The site on AcrR, a DNA-binding transcriptional repressor from Bacteroidales, posed a problem of mixed chemistry: leucines and a phenylalanine sat among acidic and basic side chains, across helices and a loop. Covering such a surface sheds water from greasy groups, which is favorable, but also from charges, which is costly unless they find partners.

Target sequence: MRMLKDDKYQAILQAARREFSGRGFKDASMRGIARRAGVGLSNIYNYFRNKDELYRAVVIPAQEELFDFIARQHTEDKVALNRLSPFGHDETVIDRYIDLIDRYRTELKLLLCHSEGSSAAGFRDAFADYLTRVSRNYMEIEKKHYPGANDISPFFLHVLCSWTVSVLGEIVTHDLSRKEVREFFGEYFRFEFAGWRCLTGT

The starting 83-residue minibinder: SIVKLVDKLFEVVKNSPNMTEEEYREALRKTLLEGLREMGQEDPEEKVEEGLKESKETGLVKVPVKLGPDMPPVMLEVQRKHR

Computed backbone of the complex, before any changes:
């Protein structure tokens, strides 16, 4: 079922996005959002019980699409395809990653940098934990194809996943061209793939 | 399935240092055609021939594969091992 949201709902979300982007969660106000949206404060409360619920409505879609994209890169089909690839991924994946970042740049920057005081304040830790879980699953799938493969130690894997979180933080806070981001991801993934293969013996 | 096709391609690549270029390319053609046909891919002959043709300049065979009806193709990429 597609939810039909009126123009007022969309105006509130866009105003909230701007208010949160400019002030972060902590300093943003529902009254300021209402003013930006051109609606009464009571109209916002018809849609959202509080500032945190509105903040989550703004940022959570970006988190869901990011985590879904990452999960799709760690399936058995992707592990299989990566066995043949010189870079550990097919050539389309970097562009899809860039498209996602471009679409959700504001929301990702909020999640990574400006969530203090909200229910999303632990996003960096949650993201690192998520990456650790999907990376462990990827290693188990690889063992089907490389029975003698080594595990990466838990602490080293944690540091790698934390680095990935920091990398995304750098990309969304810097004004890089699409070409520059593509070049960076090309180097980043080649480096990680080579290191991964070295450590796992795949 | 793509996993099964990749397993077969991996064996071709693993054995490729013991093949002439002609032997390698023919083994790839056969394996790719059989796999793409088995997976019901559109225009498998065209995809394989184009991938082999383009690989003459790059050394890398690229073949688009659809994993689902509403999904964009992924690129199956195969590089020969020489050493």
């Amino acid at each position: 079922m597609r939810m039909l949201k009126d123009d007022k709902y969309q105006a509130i979300l866009q105003a909230a996005r701007r208010e949160f982007s400019g002030r972060g969660f902590k300093d943003a106000s529902m009254r300021g959002i209402a003013r930006r949206a051109g609606v009464g404060l009571s109209n916002i409360y018809n849609y959202f019980r509080n500032k945190d619920e509105l903040y989550r409505a703004v940022v959570i879609p970006a988190q869901e699409e990011l985590f879904d994209f990452i999960a799709r890169q760690h399936t058995e089909d992707k592990v299989a395809l990566n066995r043949l690839s010189p870079f550990g991924h097919d050539e389309t994946v970097i562009d899809r990653y860039i498209d996602l970042i471009d679409r959700y740049r504001t929301e990702l920057k909020l999640l990574l940098c400006h969530s203090e005081g909200s229910s999303a304040a632990g996003f960096r830790d949650a993201f690192a934990d998520y990456l650790t879980r999907v990376s462990r699953n990827y290693m188990e799938i690889e063992k089907k194809h490389y029975p003698g493969a080594n595990d990466i130690s838990p602490f080293f894997l944690h540091v790698l996943c934390s680095w990935t979180v920091s990398v995304l933080g750098e990309i969304v806070t810097h004004d890089l061209s699409r070409k520059e981001v593509r070049e960076f991801f090309g180097e980043y993934f080649r480096f990680e793939f080579a290191g991964w293969r070295c450590l796992t013996g795949t | 399935s793509i996993v099964k096709l990749v397993d077969k391609l991996f064996e071709v690549v693993k054995n490729s240092p013991n093949m002439t270029e002609e032997e390698y390319r023919e083994a790839l053609r056969k394996t790719l055609l059989e796999g793409l046909r088995e997976m019901g891919q559109e225009d498998p002959e065209e995809k394989v021939e184009e991938g082999l043709k383009e690989s003459k300049e790059t050394g890398l065979v690229k073949v688009p594969v659809k994993l689902g009806p509403d999904m964009p193709p992924v690129m199956l990429e195969v590089q020969r091992k020489h050493r």

All structures and changes in binding described here were predicted, not measured. Mutations were always in the binder, and target residues are marked as such.

## Mutant 1: V74S and E77T

On strand 2, V74 rested against target L81, while E77 hydrogen-bonded to the backbone of target E91, close to its negative charge. What the pair did to predicted binding was strengthen it, and this became the working design. S74 hydrogen-bonded to target K78, and T77 only grazed the surface. M75 gained contacts with target D90 and T92, and L60 with target F87. Relief of charge repulsion plausibly helped, though neither mutation was tested alone.

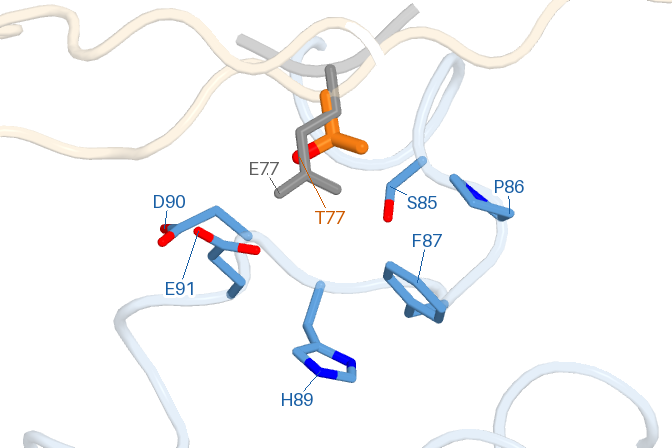
E77T near target P86, D90 and E91, with the old side chain gray, the new one orange and target residues blue. The close-ups each come from a single predicted structure, whose polar contacts are dashed; the text goes by what most predictions agree on, which may be fewer bonds.

## Mutant 2: S74V and M75G

S74 bonded to target K78, and its neighbor M75 lay on target T92 with a backbone hydrogen bond to target D90. By prediction, this variant may well have bound less tightly than the working design. No reliable bound arrangement emerged. Glycine probably cost packing and loosened the strand, but the serine hydroxyl was lost too.

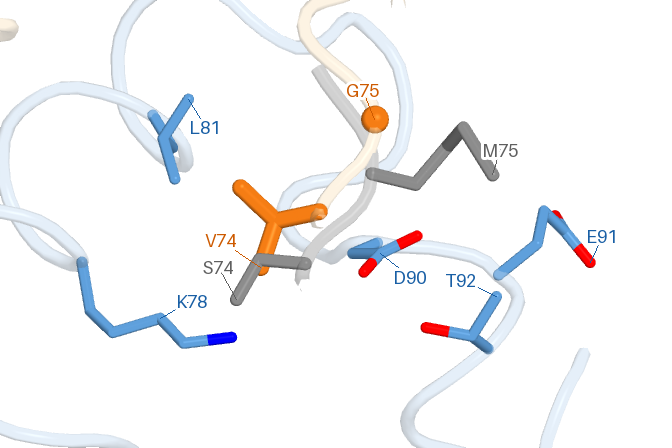
S74V and M75G beside target K78, D90 and T92.

## Mutant 3: P72Y and P73V

Both loop prolines met target R96, P72 by packing and P73 through a backbone hydrogen bond. The computed outcome was a complex of about unchanged stability. Y72 still touched target R96, while V73 lost the bond. A new salt bridge from D70 to target R72 may have helped compensate.

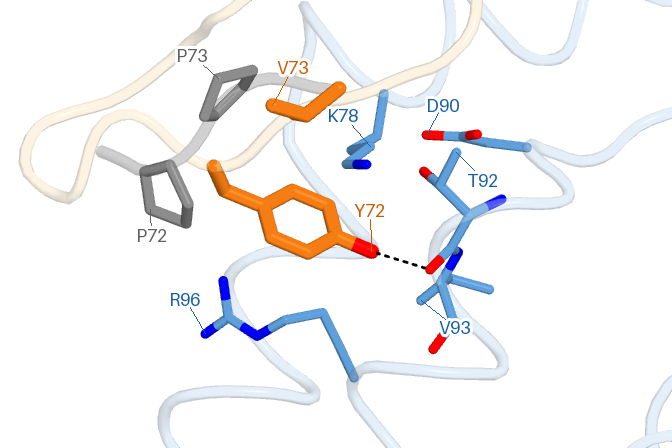
P72Y and P73V near target T92 and R96.

## Mutant 4: L60V and L76N

Loop residue L60 touched target F87, and L76 on strand 2 touched target L81. Introducing both mutations brought a steep decline in predicted binding, and the binder could not be placed with confidence. A polar amide likely suited the target leucine poorly, though shortening residue 60 may also have hurt.

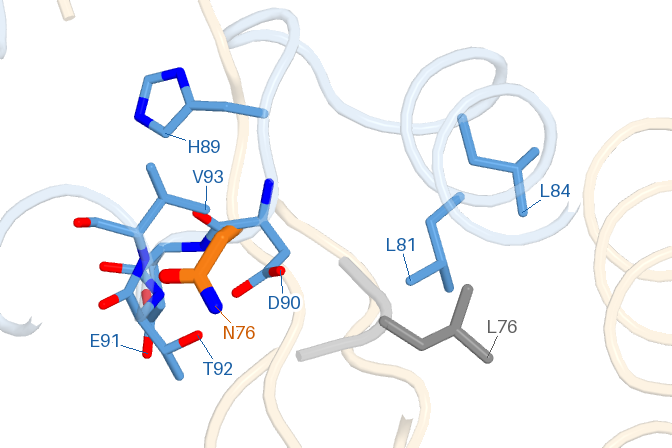
L76N laid onto the earlier design's pose, near target L81 and L84.

## Mutant 5: V3Y and T77I

V3 on helix 1 skimmed target E76 and H145, and T77 skimmed target P86. What these larger side chains did to modelled binding was leave it much as it was. Y3 hydrogen-bonded to the backbone of target E76 and reached target Y146, while I77 settled against target P86 and F87. However, D7 lost its salt bridge to target R83, perhaps cancelling the gains.

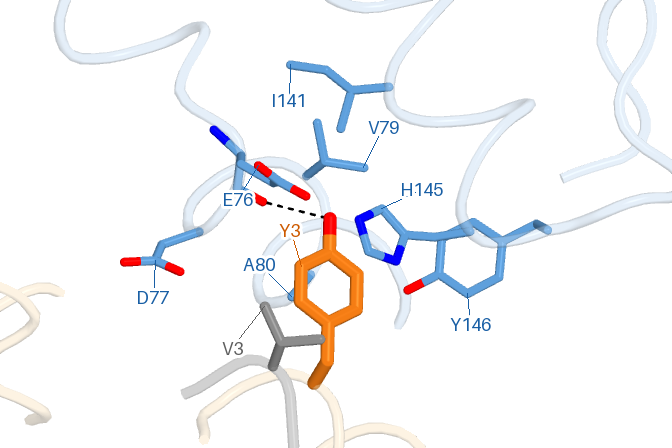
V3Y among target E76, A80, H145 and Y146.

## Mutant 6: V6Y and L76W

V6 on helix 1 sat against target A80 and L84, and L76 against target L81. This variant was predicted to bind far less tightly than the working design. With no trustworthy structure, the reason was a guess: aromatic rings were probably too bulky for this patch.

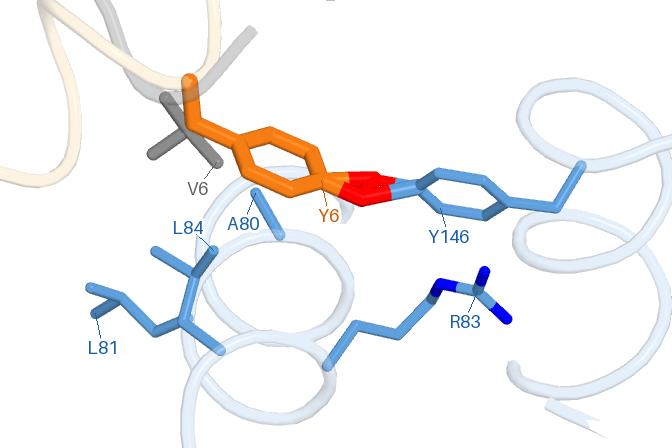
V6Y beside target A80, L81 and L84.

## Mutant 7: K62M and L76M

K62 on strand 1 formed a salt bridge with target E91, and L76 contacted target L81. The predicted outcome was an essentially unchanged complex. M62 kept the packing without the charge, and M76 spanned target L81 and L84, while F10 lost target L84. Either the bridge was worth little or other shifts offset its loss.

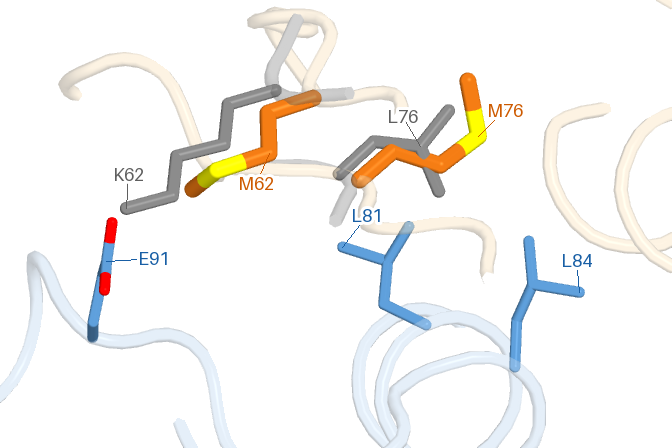
K62M and L76M with target L81, L84 and E91.

## Mutant 8: V3E and D7E

On helix 1, V3 lightly touched target E76 and D7 paired with target R83. Introducing two glutamates gave no real shift in computed binding. E7 preserved the salt bridge, while E3 came near the like charge of target E76. Water may have screened that repulsion.

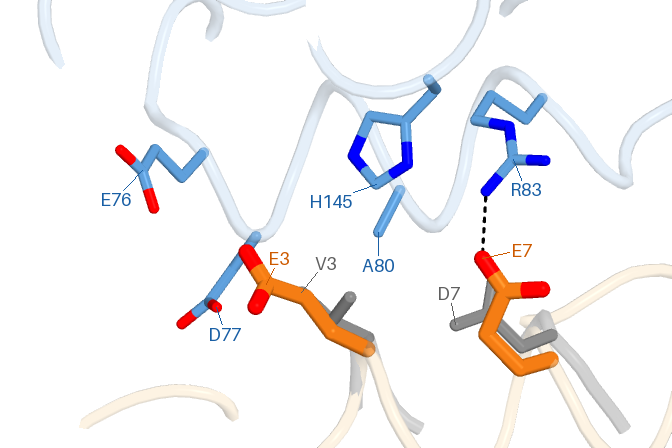
V3E and D7E near target E76 and R83.

## Mutant 9: S1D and T77I

S1, at the N terminus, had no stable partner, and T77 only brushed target L84, S85 and P86. What the mutations did to predicted binding was leave it about level. D1 stayed unengaged, and I77 leaned on target D90 and E91, acidic partners that presumably offered a hydrocarbon little.

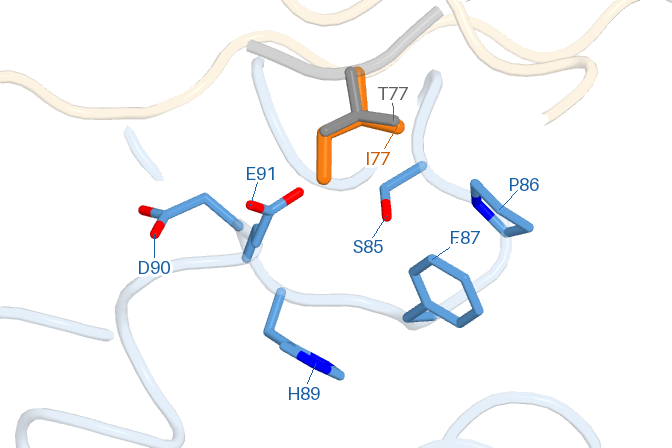
T77I beside target P86, D90 and E91.

## Mutant 10: M75Q

M75 lay over target T92 and made a backbone hydrogen bond to target D90. Taken alone, M75Q was expected to bind about as tightly as the working design, still mutant 1. Glutamine kept both interactions, suggesting that a side chain of similar length sufficed even when polar.

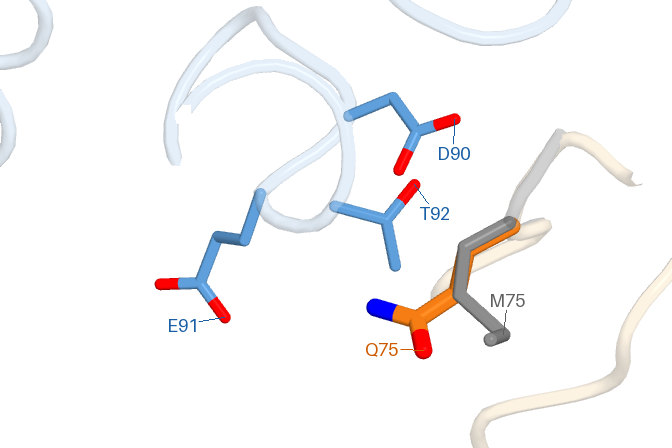
M75Q with target D90, E91 and T92.

## Mutant 11: M71E

Loop residue M71 made only glancing contact with target R72. The predicted outcome was a more stable complex, and M71E joined the working design. E71 also just grazed that arginine, while L67 gained target K78, and L76 and V78 gained target L84. Charge attraction was a reasonable explanation, although a salt bridge to target R72 appeared only in later models.

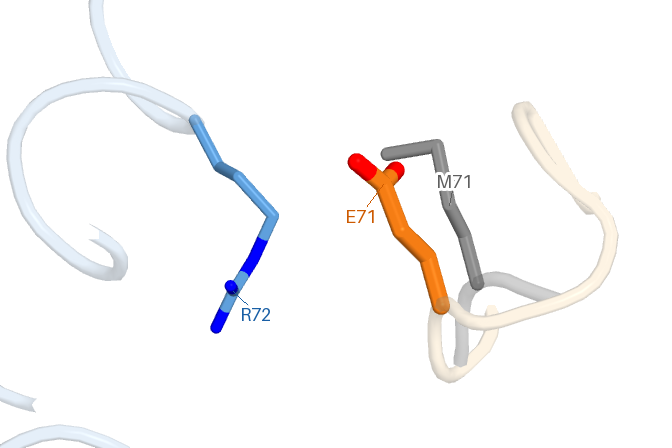
M71E next to target R72.

## Mutant 12: L9V

L9 on helix 1 pressed against target L84. Introducing valine produced no appreciable shift in modelled binding, so leucine stayed. V9 reached the same partner, which suggested that a smaller hydrophobic side chain was enough here.

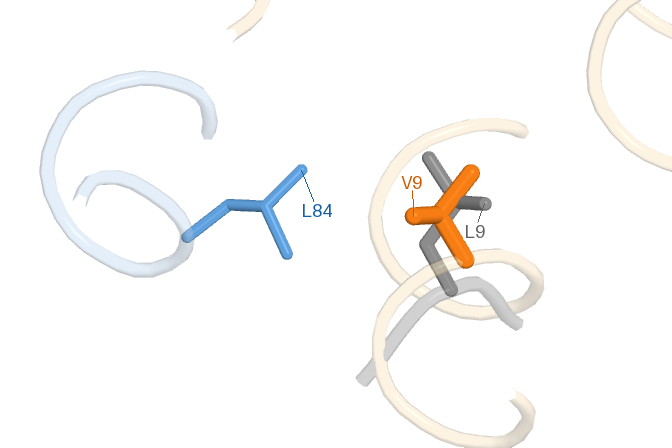
L9V next to target L84.

## Mutant 13: F10L and Q79G

F10 on helix 1 now lay against target R83, and loop residue Q79 against target P86. What these mutations did to predicted binding was strengthen it, and both were carried forward. L10 contacted target L84, while G79 scarcely reached the proline. Leucine against leucine looked the better match, but the glycine's share could not be separated.

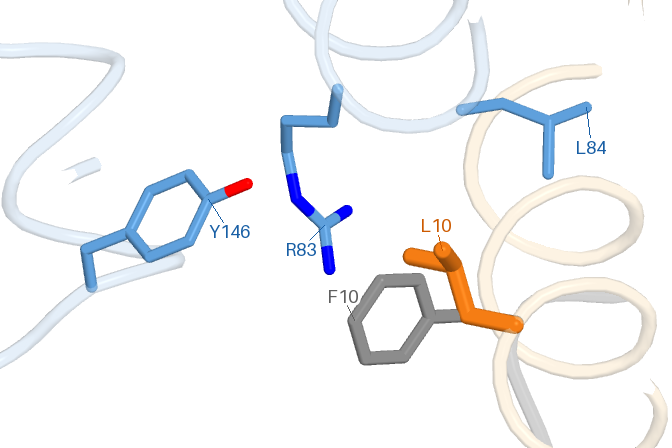
F10L near target R83, L84 and Y146.

## Mutant 14: V6L and L10F

V6 fitted against target A80 and L84, and L10 shared the latter. By prediction, this variant may well have bound far less tightly than the working design. Both positions let go of target L84: L6 met target A80 and L81, and F10 returned to target R83. I2 also lost target L81. Extra bulk probably displaced helix 1, consistent with mutant 6.

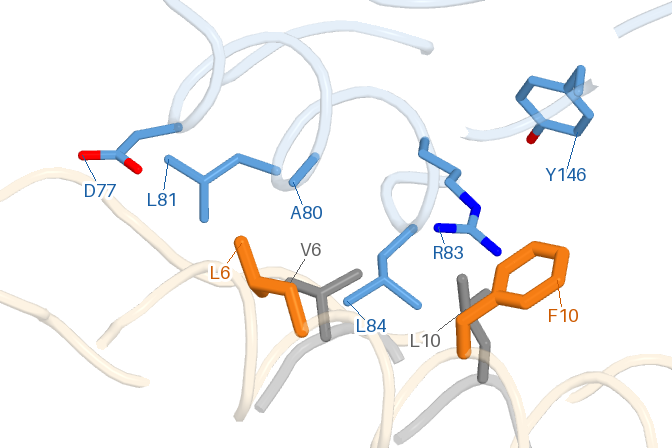
V6L and L10F among target A80, L81, R83 and L84.

## Mutant 15: P73W and S74E

P73 made its backbone hydrogen bond to target R96, while S74 by now only brushed target K78, L81, D90 and R96. The computed outcome was a less stable complex. Yet W73 kept the bond and touched target T92, and E74 formed salt bridges with target K78 and R96. Those gains did not explain the result. Possibly it mattered more that L67 lost target K78 and M75 lost target T92.

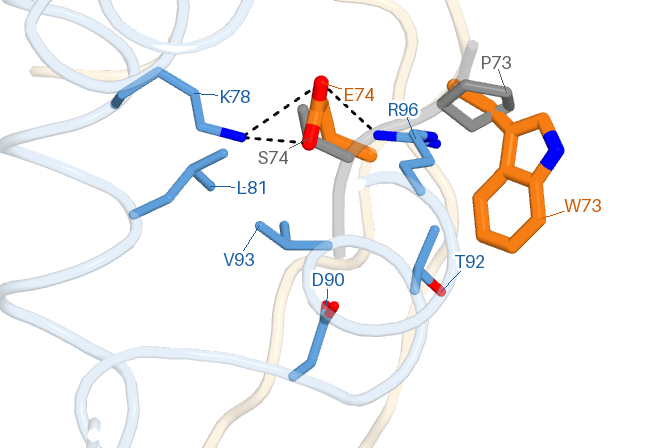
P73W and S74E near target K78, T92 and R96.

## Mutant 16: L9V and L76D

L9 touched target L84, and L76 covered target L81 and L84. Introducing the pair caused a large decline in predicted binding, with no dependable placement of the binder. Since L9V alone had been tolerated, the likely cause was aspartate, whose charge would be costly to bury against leucines.

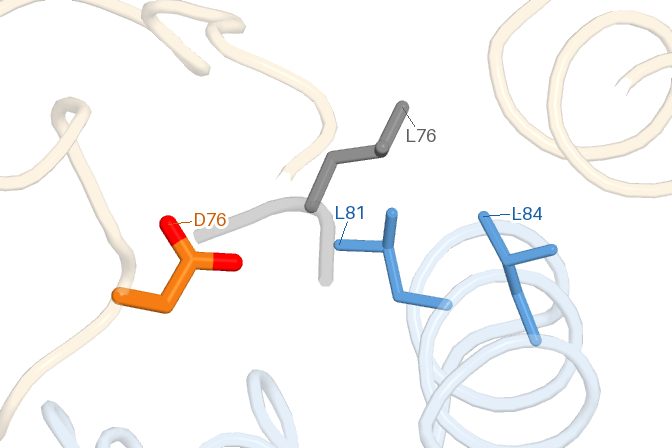
L76D laid onto the earlier design's pose, beside target L81 and L84.

## Mutant 17: E71N and L76M

E71 formed a salt bridge with target R72, and L76 lay across target L81 and L84. What the mutations did to modelled binding was weaken it. M76 kept both partners, but N71 hardly reached the arginine. As methionine had been tolerated in mutant 7, the lost charge was the likelier cause.

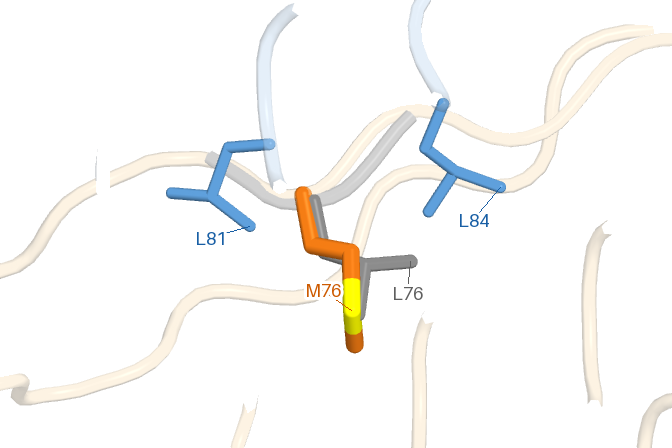
L76M beside target L81 and L84.

## The overall best design

Mutant 13 finished best, carrying F10L, M71E, V74S, E77T and Q79G. Its predicted binding was far better than the start's, and its interface was modelled with confidence.

Its sequence: SIVKLVDKLLEVVKNSPNMTEEEYREALRKTLLEGLREMGQEDPEEKVEEGLKESKETGLVKVPVKLGPDEPPSMLTVGRKHR

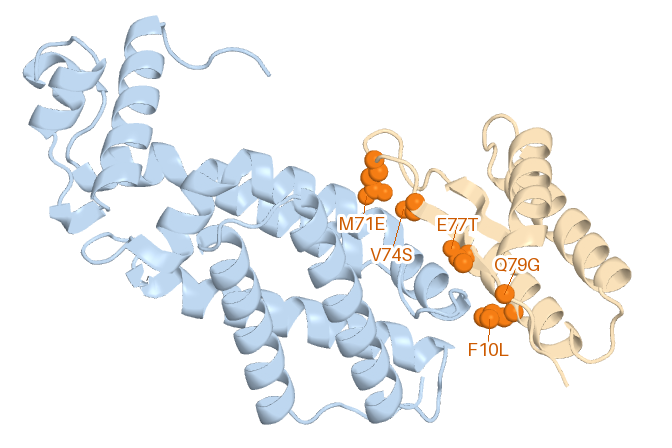
The whole final complex, with the target pale blue, the binder pale orange and side chains that differ from the start as orange spheres.

## What this target wanted

The predictions favored moderately sized aliphatic side chains around target A80, L81 and L84, supplied by binder I2, V6, L9, L10, L76 and V78. Every large loss involved enlarging residue 6 or putting a polar, charged or aromatic residue at 76, always alongside another mutation. Valine at 9 and methionine at 76 appeared tolerable.

Around that patch, the models favored an acid at binder 71 facing target R72, accepted either acid at 7 facing target R83, and did well with a neutral residue at 77 near target E91 and a small serine at 74. Binder L60 covered target P86 and F87, while P73 and M75 made backbone hydrogen bonds to target R96 and D90. Position 75 accepted glutamine, but glycine looked risky. Extra rings or salt bridges at the rim brought no predicted benefit when existing contacts were lost in exchange.